# Fitting a minibinder to a bacteriocin-protection protein

A methionine sits on a strand of this bacterial bacteriocin-protection protein, offering a flexible, oily side chain to any partner. With a phenylalanine from a nearby helix, it forms a hydrophobic patch bordered by charged residues.

Target sequence: MERHESDGYPIIPFASAEAFEDWLEKNHAHEPGLWLKFAKKGRGIPTITFEEALESSSCYGWVDSKMYRYDDDYYILRYQPRKKTSKWSPRNSDLAQRLIDEGRMRPAGQAQVDQAKADGRWSGTKG

Starting minibinder, 64 residues: PSLREIVMAAETVKEFLEFVVYLKNAGASDAKLEEAMKIFAKLQGADLKWVIDIYEAFDRYLNQ

Folding the sequences together gives this model.
């Protein structure tokens, strides 16, 4: 398995949101992070999109942090668990609420929402 | 705060992209949007072209 030199996190492409969510289900609690490979536009390589990864990671309480060039075909973004002290903007809260309403939110993501509400960091319209 | 200070304060790519969308919706010029994306690309070690590409995709996603 290829790993990024800066942190030792695995570098992995996923063809779909479902594949990424399967990885998160198995690994989100034990892995410190992941470098997700995204195919550049026009390469004919099926990969998860940024917006799909945003939704999938949010279901498990994971967030992006950095992006780098990987090669001519891919760029990579780092994903890791949201920090306990992270702010919950209106957009972040609205996204989380939508995922809850759709039945997509997983226990780890729900736990972060519950903690944000308890700490007064939540910005959603429903408590 | 200056444009550079705001871009540097973004903790995630998503937060940065939201800021560029905010600038666009607030009527900022294309030159200002590109300046923000250049600063971010430099800070991240990423190509400006793909920062623009993901911004455009994200903007479309938000407007669905």

At the start, the binder's Val13, Ala46 and Ile54 gathered around that methionine, target Met67, while its Val13, Leu17 and Phe58 met the phenylalanine, target Phe50. All structures and effects described here come from a structural model, so they are plausible predictions that no measurement has verified. Each mutant was compared with the parent, meaning the best design up to that point.

## 1. D47Y/W50M/D53E

This mutant was predicted to bind much more weakly than the start. Binder Asp47 had formed a salt bridge with target Arg69, Trp50 had rested against target Lys40, Met67 and Tyr75, and Asp53 against target Lys41. The mutant could not be placed reliably, and the lost charge and lost ring were both plausible causes. The start remained the parent.

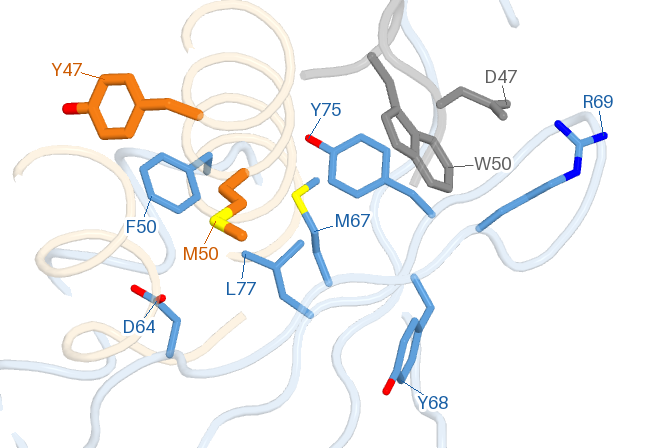
W50M and D47Y overlaid on the parent's pose, with old side chains gray, new ones orange, and target residues including Met67, Arg69 and Tyr75 blue. Here and below, any dashes link polar atoms that lie close in one sampled model; the text counts only contacts that most of the models share.

## 2. E15L/F40I/F58Y

These changes were expected to reduce affinity sharply. In the parent, binder Glu15 had no lasting contact, Phe40 only grazed target Met67, and Phe58 lay against target Phe50. An added hydroxyl may be unwelcome beside that hydrophobic ring, but no dependable binding arrangement emerged to support the idea.

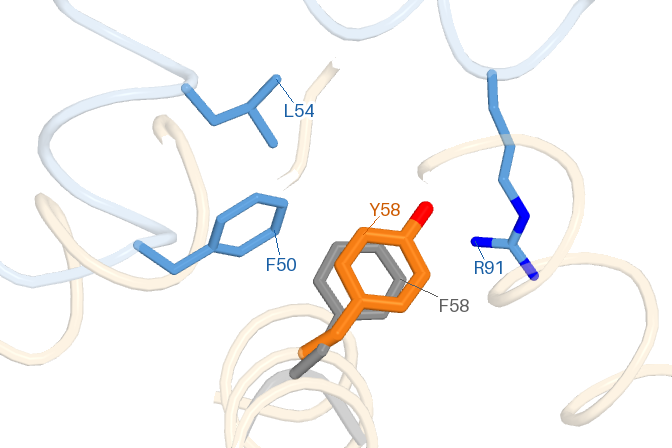
F58Y overlaid on the parent's pose, near target Phe50, Leu54 and Arg91.

## 3. E18D

E18D was expected to enhance affinity, and this mutant became the parent. Both glutamate and aspartate, on the binder's second helix, lay against target Arg91, and binder Ile54 gained a contact with target Phe50. Aspartate keeps the negative charge with one methylene fewer, so it may complement the arginine while giving up less flexibility.

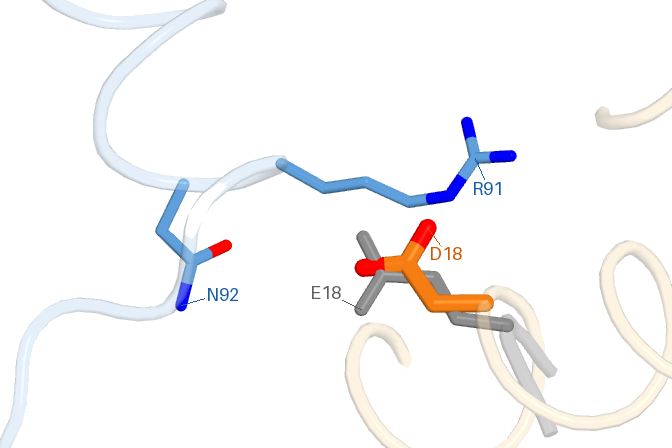
E18D beside target Arg91 and Asn92.

## 4. L62F

Much weaker binding was predicted for L62F. Binder Leu62, near the end of the fourth helix, had only brushed target Arg91, and the phenylalanine version had no trustworthy placement. The larger ring may have fitted poorly in this particular parent, but the contacts did not show why.

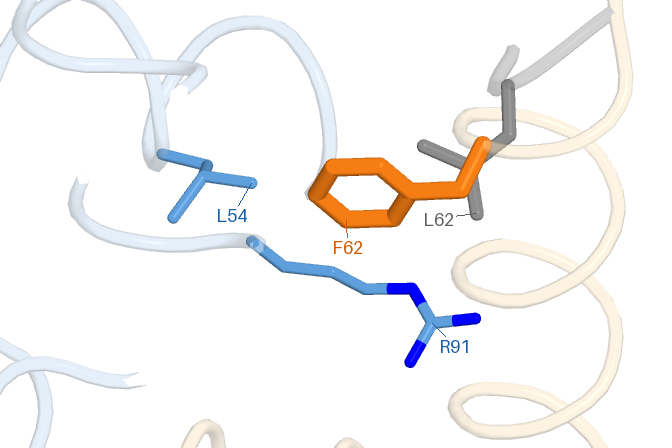
L62F with target Leu54 and Arg91.

## 5. K14G/N25H/D47N

This combination was expected to reduce affinity greatly. Binder Lys14 had leaned on target Leu54 and made hydrogen bonds to target Asn92 and, through the backbone, Asp64. Binder Asn25 and Asp47 had marginal contact with target Arg91 and Arg69, respectively. Glycine removes a side chain and tends to loosen helices, making K14G a reasonable suspect, though the mutant's position was unresolved.

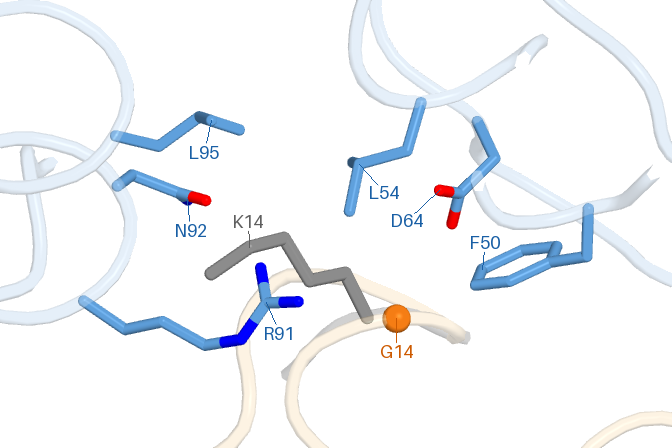
K14G with target residues including Leu54, Asp64 and Asn92.

## 6. E11Y

The E11Y mutant was predicted to bind far more weakly. Glu11, in a binder loop, had skimmed target Asp64 and Ser65, and tyrosine skimmed only Ser65. So small a difference in contacts did not explain so large an effect.

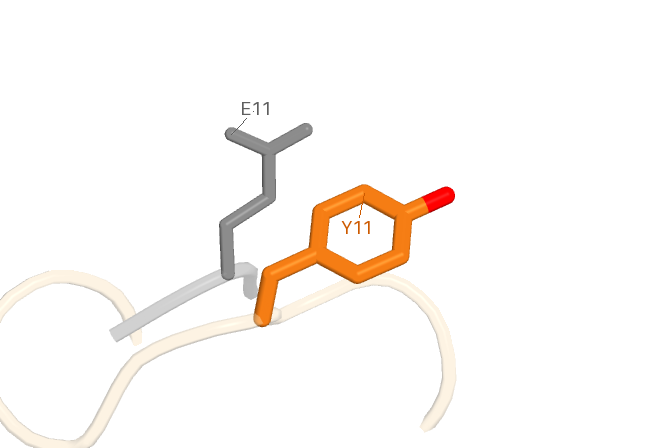
E11Y, with no target residue near enough to be drawn.

## 7. L17R/D18E/Q44T

A large loss of affinity was expected from these changes. Binder Leu17 had covered target Phe50, Asp18 had met target Arg91, and Gln44 had both touched target Met67 and hydrogen-bonded to its backbone. No reliable complex emerged. D18E undid the earlier gain, arginine probably suited the aromatic patch poorly, and threonine may have been too short to replace glutamine.

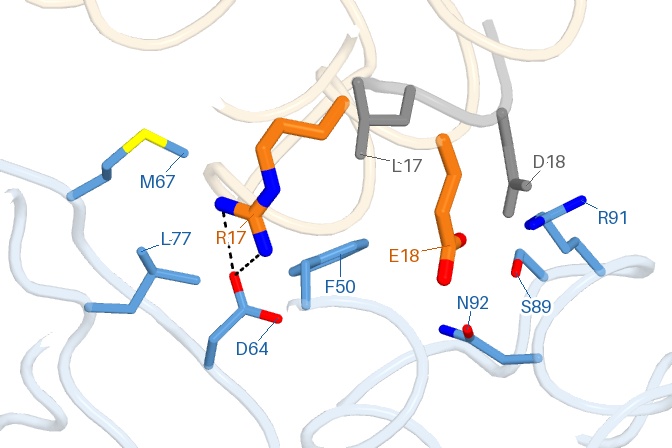
L17R and D18E with target residues including Phe50, Met67 and Arg91.

## 8. V13H/K14D/D53Y

This mutant was predicted to bind much more weakly, and its placement was uncertain. Binder Val13 had nestled among target Phe50, Asp64, Met67 and Leu77, and both it and Lys14 had backbone hydrogen bonds to Asp64. Binder Asp53 had touched target Lys41. Histidine may be too bulky and polar for the valine's niche, while an aspartate at position 14 could repel target Asp64.

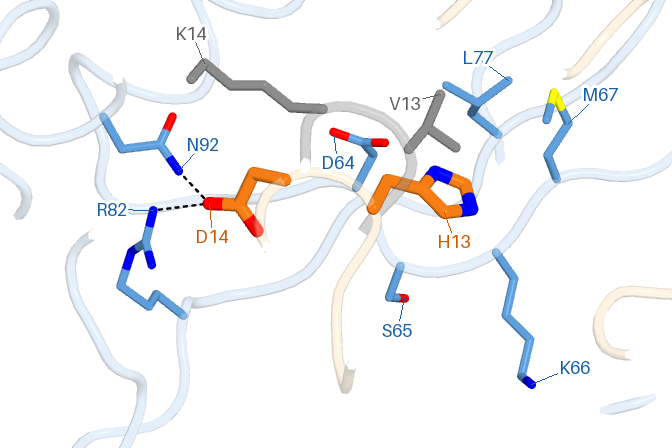
V13H and K14D among target residues including Asp64, Met67, Leu77 and Asn92.

## 9. I54A

I54A alone was expected to reduce affinity substantially. Ile54, on the binder's fourth helix, had pressed against target Phe50, Met67 and Tyr75, whereas alanine scarcely reached the last two. New contacts elsewhere, including a salt bridge from binder Asp18 to target Arg91, did not compensate. The position appeared to need enough hydrophobic bulk to span the patch.

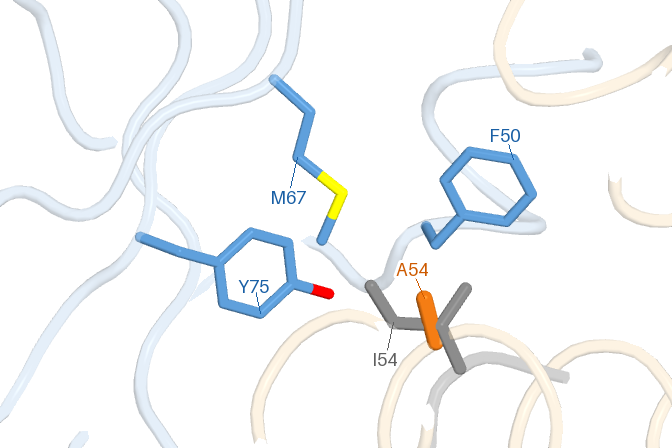
I54A facing target Phe50, Met67 and Tyr75.

## 10. T12R

With T12R, the design was predicted to bind far more weakly. Binder Thr12 had sat against target Asp64, just ahead of the second helix. Arginine might seem a natural partner for an aspartate, yet the mutant found no convincing fit. Threonine often caps the start of a helix, and losing that role may have disturbed the neighboring binder residues.

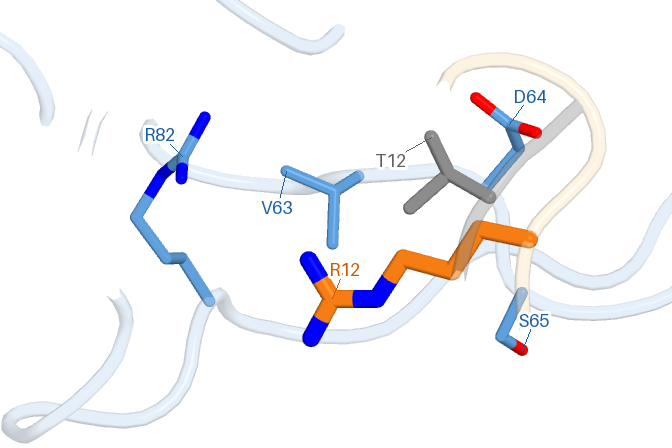
T12R near target Val63, Asp64, Ser65 and Arg82.

## 11. L17R/G45D/F58L

Together these changes were expected to reduce affinity steeply. Binder Leu17 and Phe58 had both contacted target Phe50, while the loop residue Gly45 lightly touched target Tyr68 and Arg69. Adding a charge and removing a ring could have spoiled the packing around Phe50, although the new contacts could not be established.

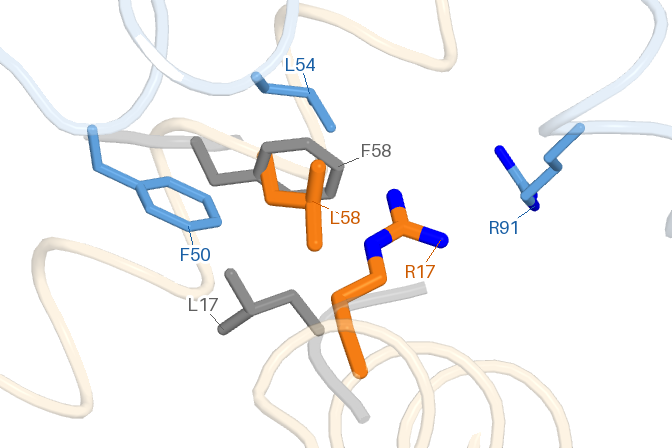
L17R and F58L with target Phe50, Leu54 and Arg91.

## 12. D47W

The D47W mutant was predicted to bind more weakly. Binder Asp47 had only grazed target Arg69 in this parent, whereas tryptophan lay against target Arg69 and Asp71. Backbone hydrogen bonds appeared from binder Gln44 and Gly45 to target Lys66 and Arg69, and binder Val51 reached target Met67. However, binder Val13 lost target Phe50, so gains along the strand may have come at the expense of the central fit.

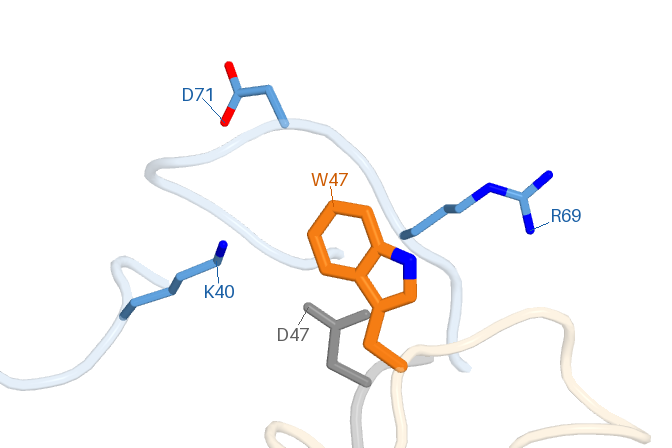
D47W beside target Lys40, Arg69 and Asp71.

## 13. Q44R/A57M/L62A

Affinity was expected to fall sharply with this mutant. Binder Arg44 still touched target Met67 but lacked glutamine's hydrogen bond to its backbone. Binder positions 57 and 62 stayed in faint contact with target Glu51 and Arg91. Although binder Asp18 gained a salt bridge to Arg91, Lys14 lost its backbone bond to target Asp64 and Phe58 left target Phe50, suggesting a wider shift that no single change could be blamed for.

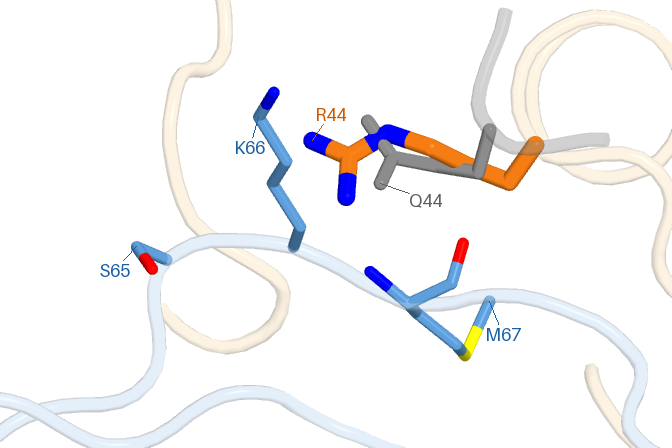
Q44R along target Ser65, Lys66 and Met67.

## 14. E11G

E11G was expected to reduce affinity. Like tyrosine before it, glycine at binder position 11 kept a glancing contact with target Ser65 and lost the one with Asp64. The contacts again offered little explanation, though both results suggested that glutamate helps this loop in some way.

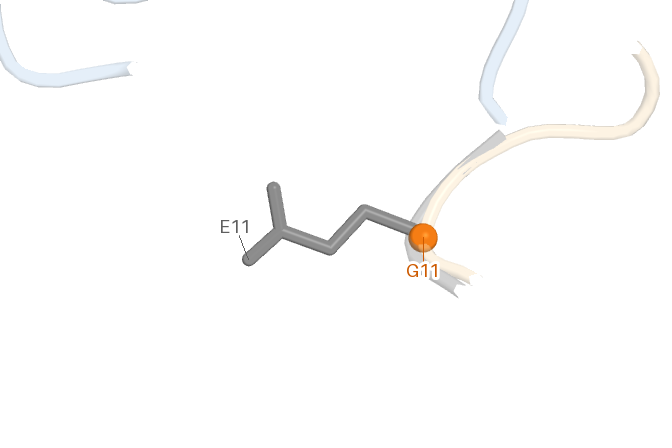
E11G, with no target residue within drawing range.

## 15. E11Y/I54Q/F58Y

This mutant was predicted to bind much more weakly. Binder Gln54 merely brushed target Phe50 and Glu51, giving up isoleucine's snug fit with Phe50, Met67 and Tyr75, and binder Ala46 also lost Met67. Binder Tyr58 kept Phe50 and added a backbone hydrogen bond with Glu51, while Asp18 gained a salt bridge to target Arg91. Poorer hydrophobic packing probably mattered, but E11Y, again only skimming target Ser65, had been costly by itself.

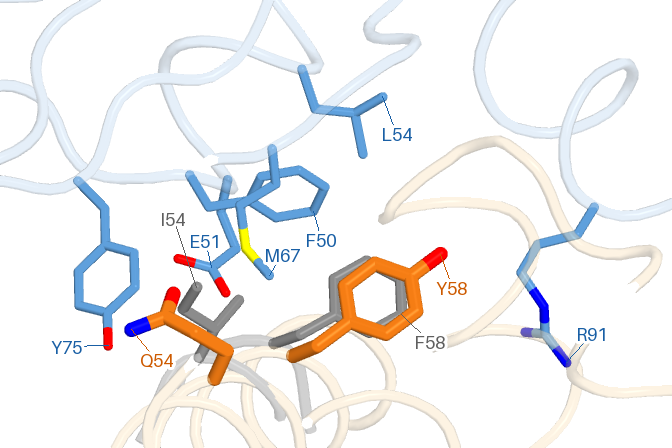
F58Y and I54Q with target residues including Phe50, Glu51, Met67 and Tyr75.

## 16. E11Y/Q44Y/L62E

These changes were expected to reduce affinity markedly, and they left the binder without a reliable position. Binder Glu11 and Leu62 had been peripheral, whereas Gln44 had hydrogen-bonded to the backbone of target Met67. A rigid tyrosine might struggle to reproduce that bond, though E11Y alone could have accounted for the outcome.

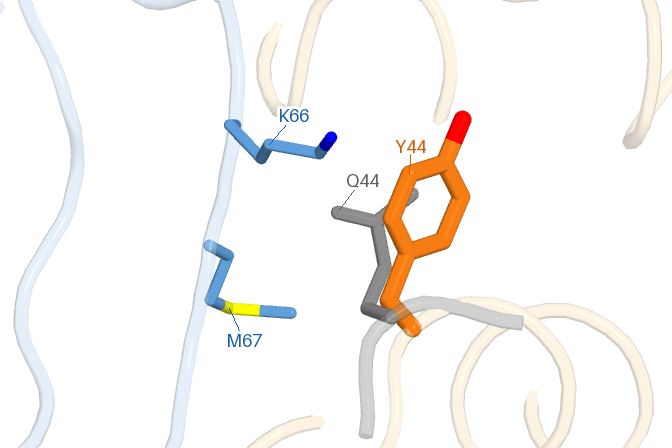
Q44Y next to target Lys66 and Met67.

## 17. K14R/D53P/F58W

Far weaker binding was predicted for this combination. Binder Arg14 contacted target Leu54, Asp64 and Asn92, but lost lysine's hydrogen bond to Asn92 and approached the like charge of target Arg82. Binder Pro53 gave up the contact with target Lys41, while Trp58 kept target Phe50 and added Leu54. Proline may have distorted the fourth helix, but its effect could not be separated from the others.

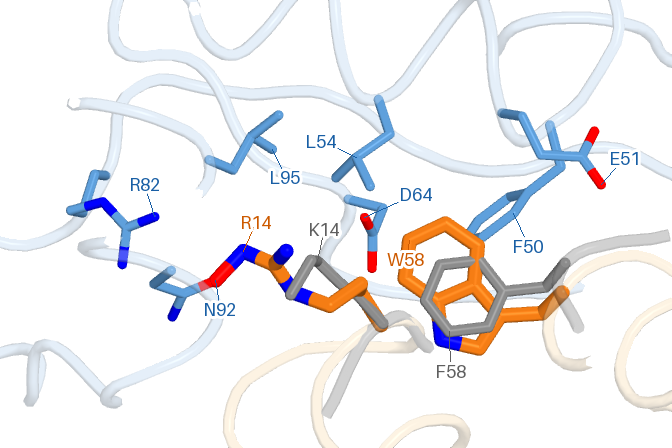
K14R and F58W with target residues including Phe50, Leu54, Asp64 and Arg82.

## 18. Y22N/W50D/L62F

This mutant was predicted to bind more tightly, and all three changes were kept. Binder Tyr22 had made no stable contact, but Asn22 hydrogen-bonded to target Arg91. Binder Trp50 had rested on target Lys40, Arg69 and Tyr75, whereas Asp50 retained Lys40 and Tyr75 and formed a salt bridge with the lysine. Where binder Leu62 had hardly reached Arg91, Phe62 settled against target Leu54, Arg91 and Leu95.

The fit also shifted elsewhere. Binder Thr12 and Lys14 gained target Val63, Val13 traded target Phe50 for Lys66, and Lys14 lost its packing with target Leu54 and its hydrogen bond to Asn92. Since L62F alone had fared badly, the ring apparently depended on one or both accompanying changes.

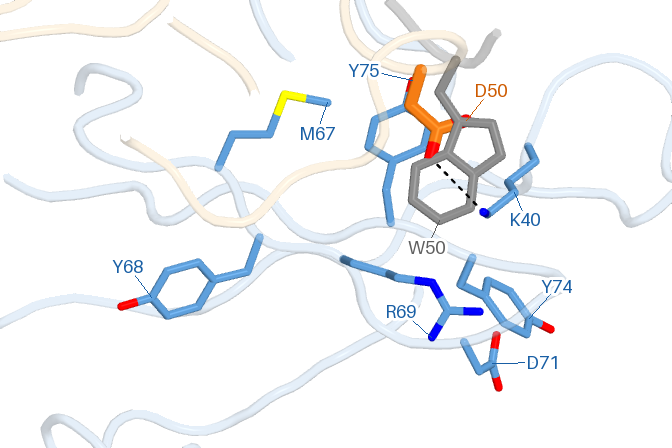
W50D with target residues including Lys40, Arg69 and Tyr75.

## The best design

The best design overall carried E18D/Y22N/W50D/L62F and was predicted to bind far more tightly than the start, with a confidently modelled interface.

Final sequence: PSLREIVMAAETVKEFLDFVVNLKNAGASDAKLEEAMKIFAKLQGADLKDVIDIYEAFDRYFNQ

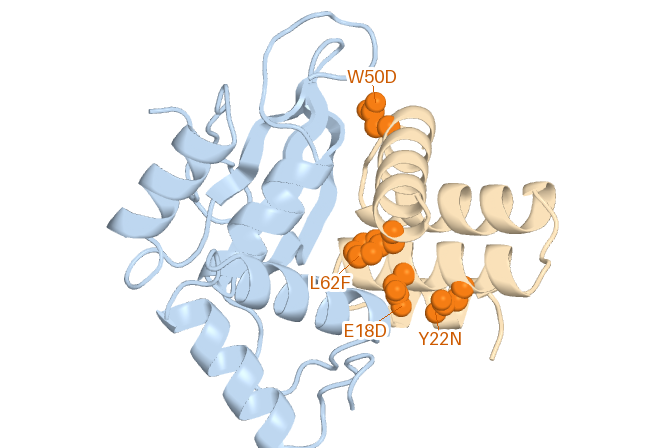
The final complex, with the target pale blue, the binder pale orange, and side chains that differ from the start as orange spheres.

## What this target wants from a binder

The predictions favored a hydrophobic center over target Phe50 and Met67. Binder Ile54 gave the clearest evidence, since trimming it to alanine was very costly. Around it, binder Leu17 and Phe58 covered Phe50, Ala46 and Val51 met Met67, and Val13 reached target Leu77. Glutamine suited binder position 44, where it bonded to the Met67 backbone, and Lys14 held a backbone bond to target Asp64. These surrounding positions were changed only in combination or not at all, so their preferences were less certain.

At the rim, the predictions favored short acidic or polar side chains facing positive charges: binder Asp18 and Asn22 at target Arg91, and binder Asp47 and Asp50 at target Lys40, with Asp47 also pairing with Arg69. Aromatic rings at binder positions 61 and 62 covered target Leu54 and Leu95, and Tyr61 hydrogen-bonded to target Glu55 and Arg98. Phe62, however, was favored only alongside Asn22 and Asp50.

The predictions argued against tyrosine or glycine at binder position 11, arginine at 12 and tryptophan at 47, and, more tentatively, against polar or charged groups in the center and glycine or proline within the contacting helices. Extra contacts alone were a poor guide, since several mutants gained them and were still predicted to bind more weakly.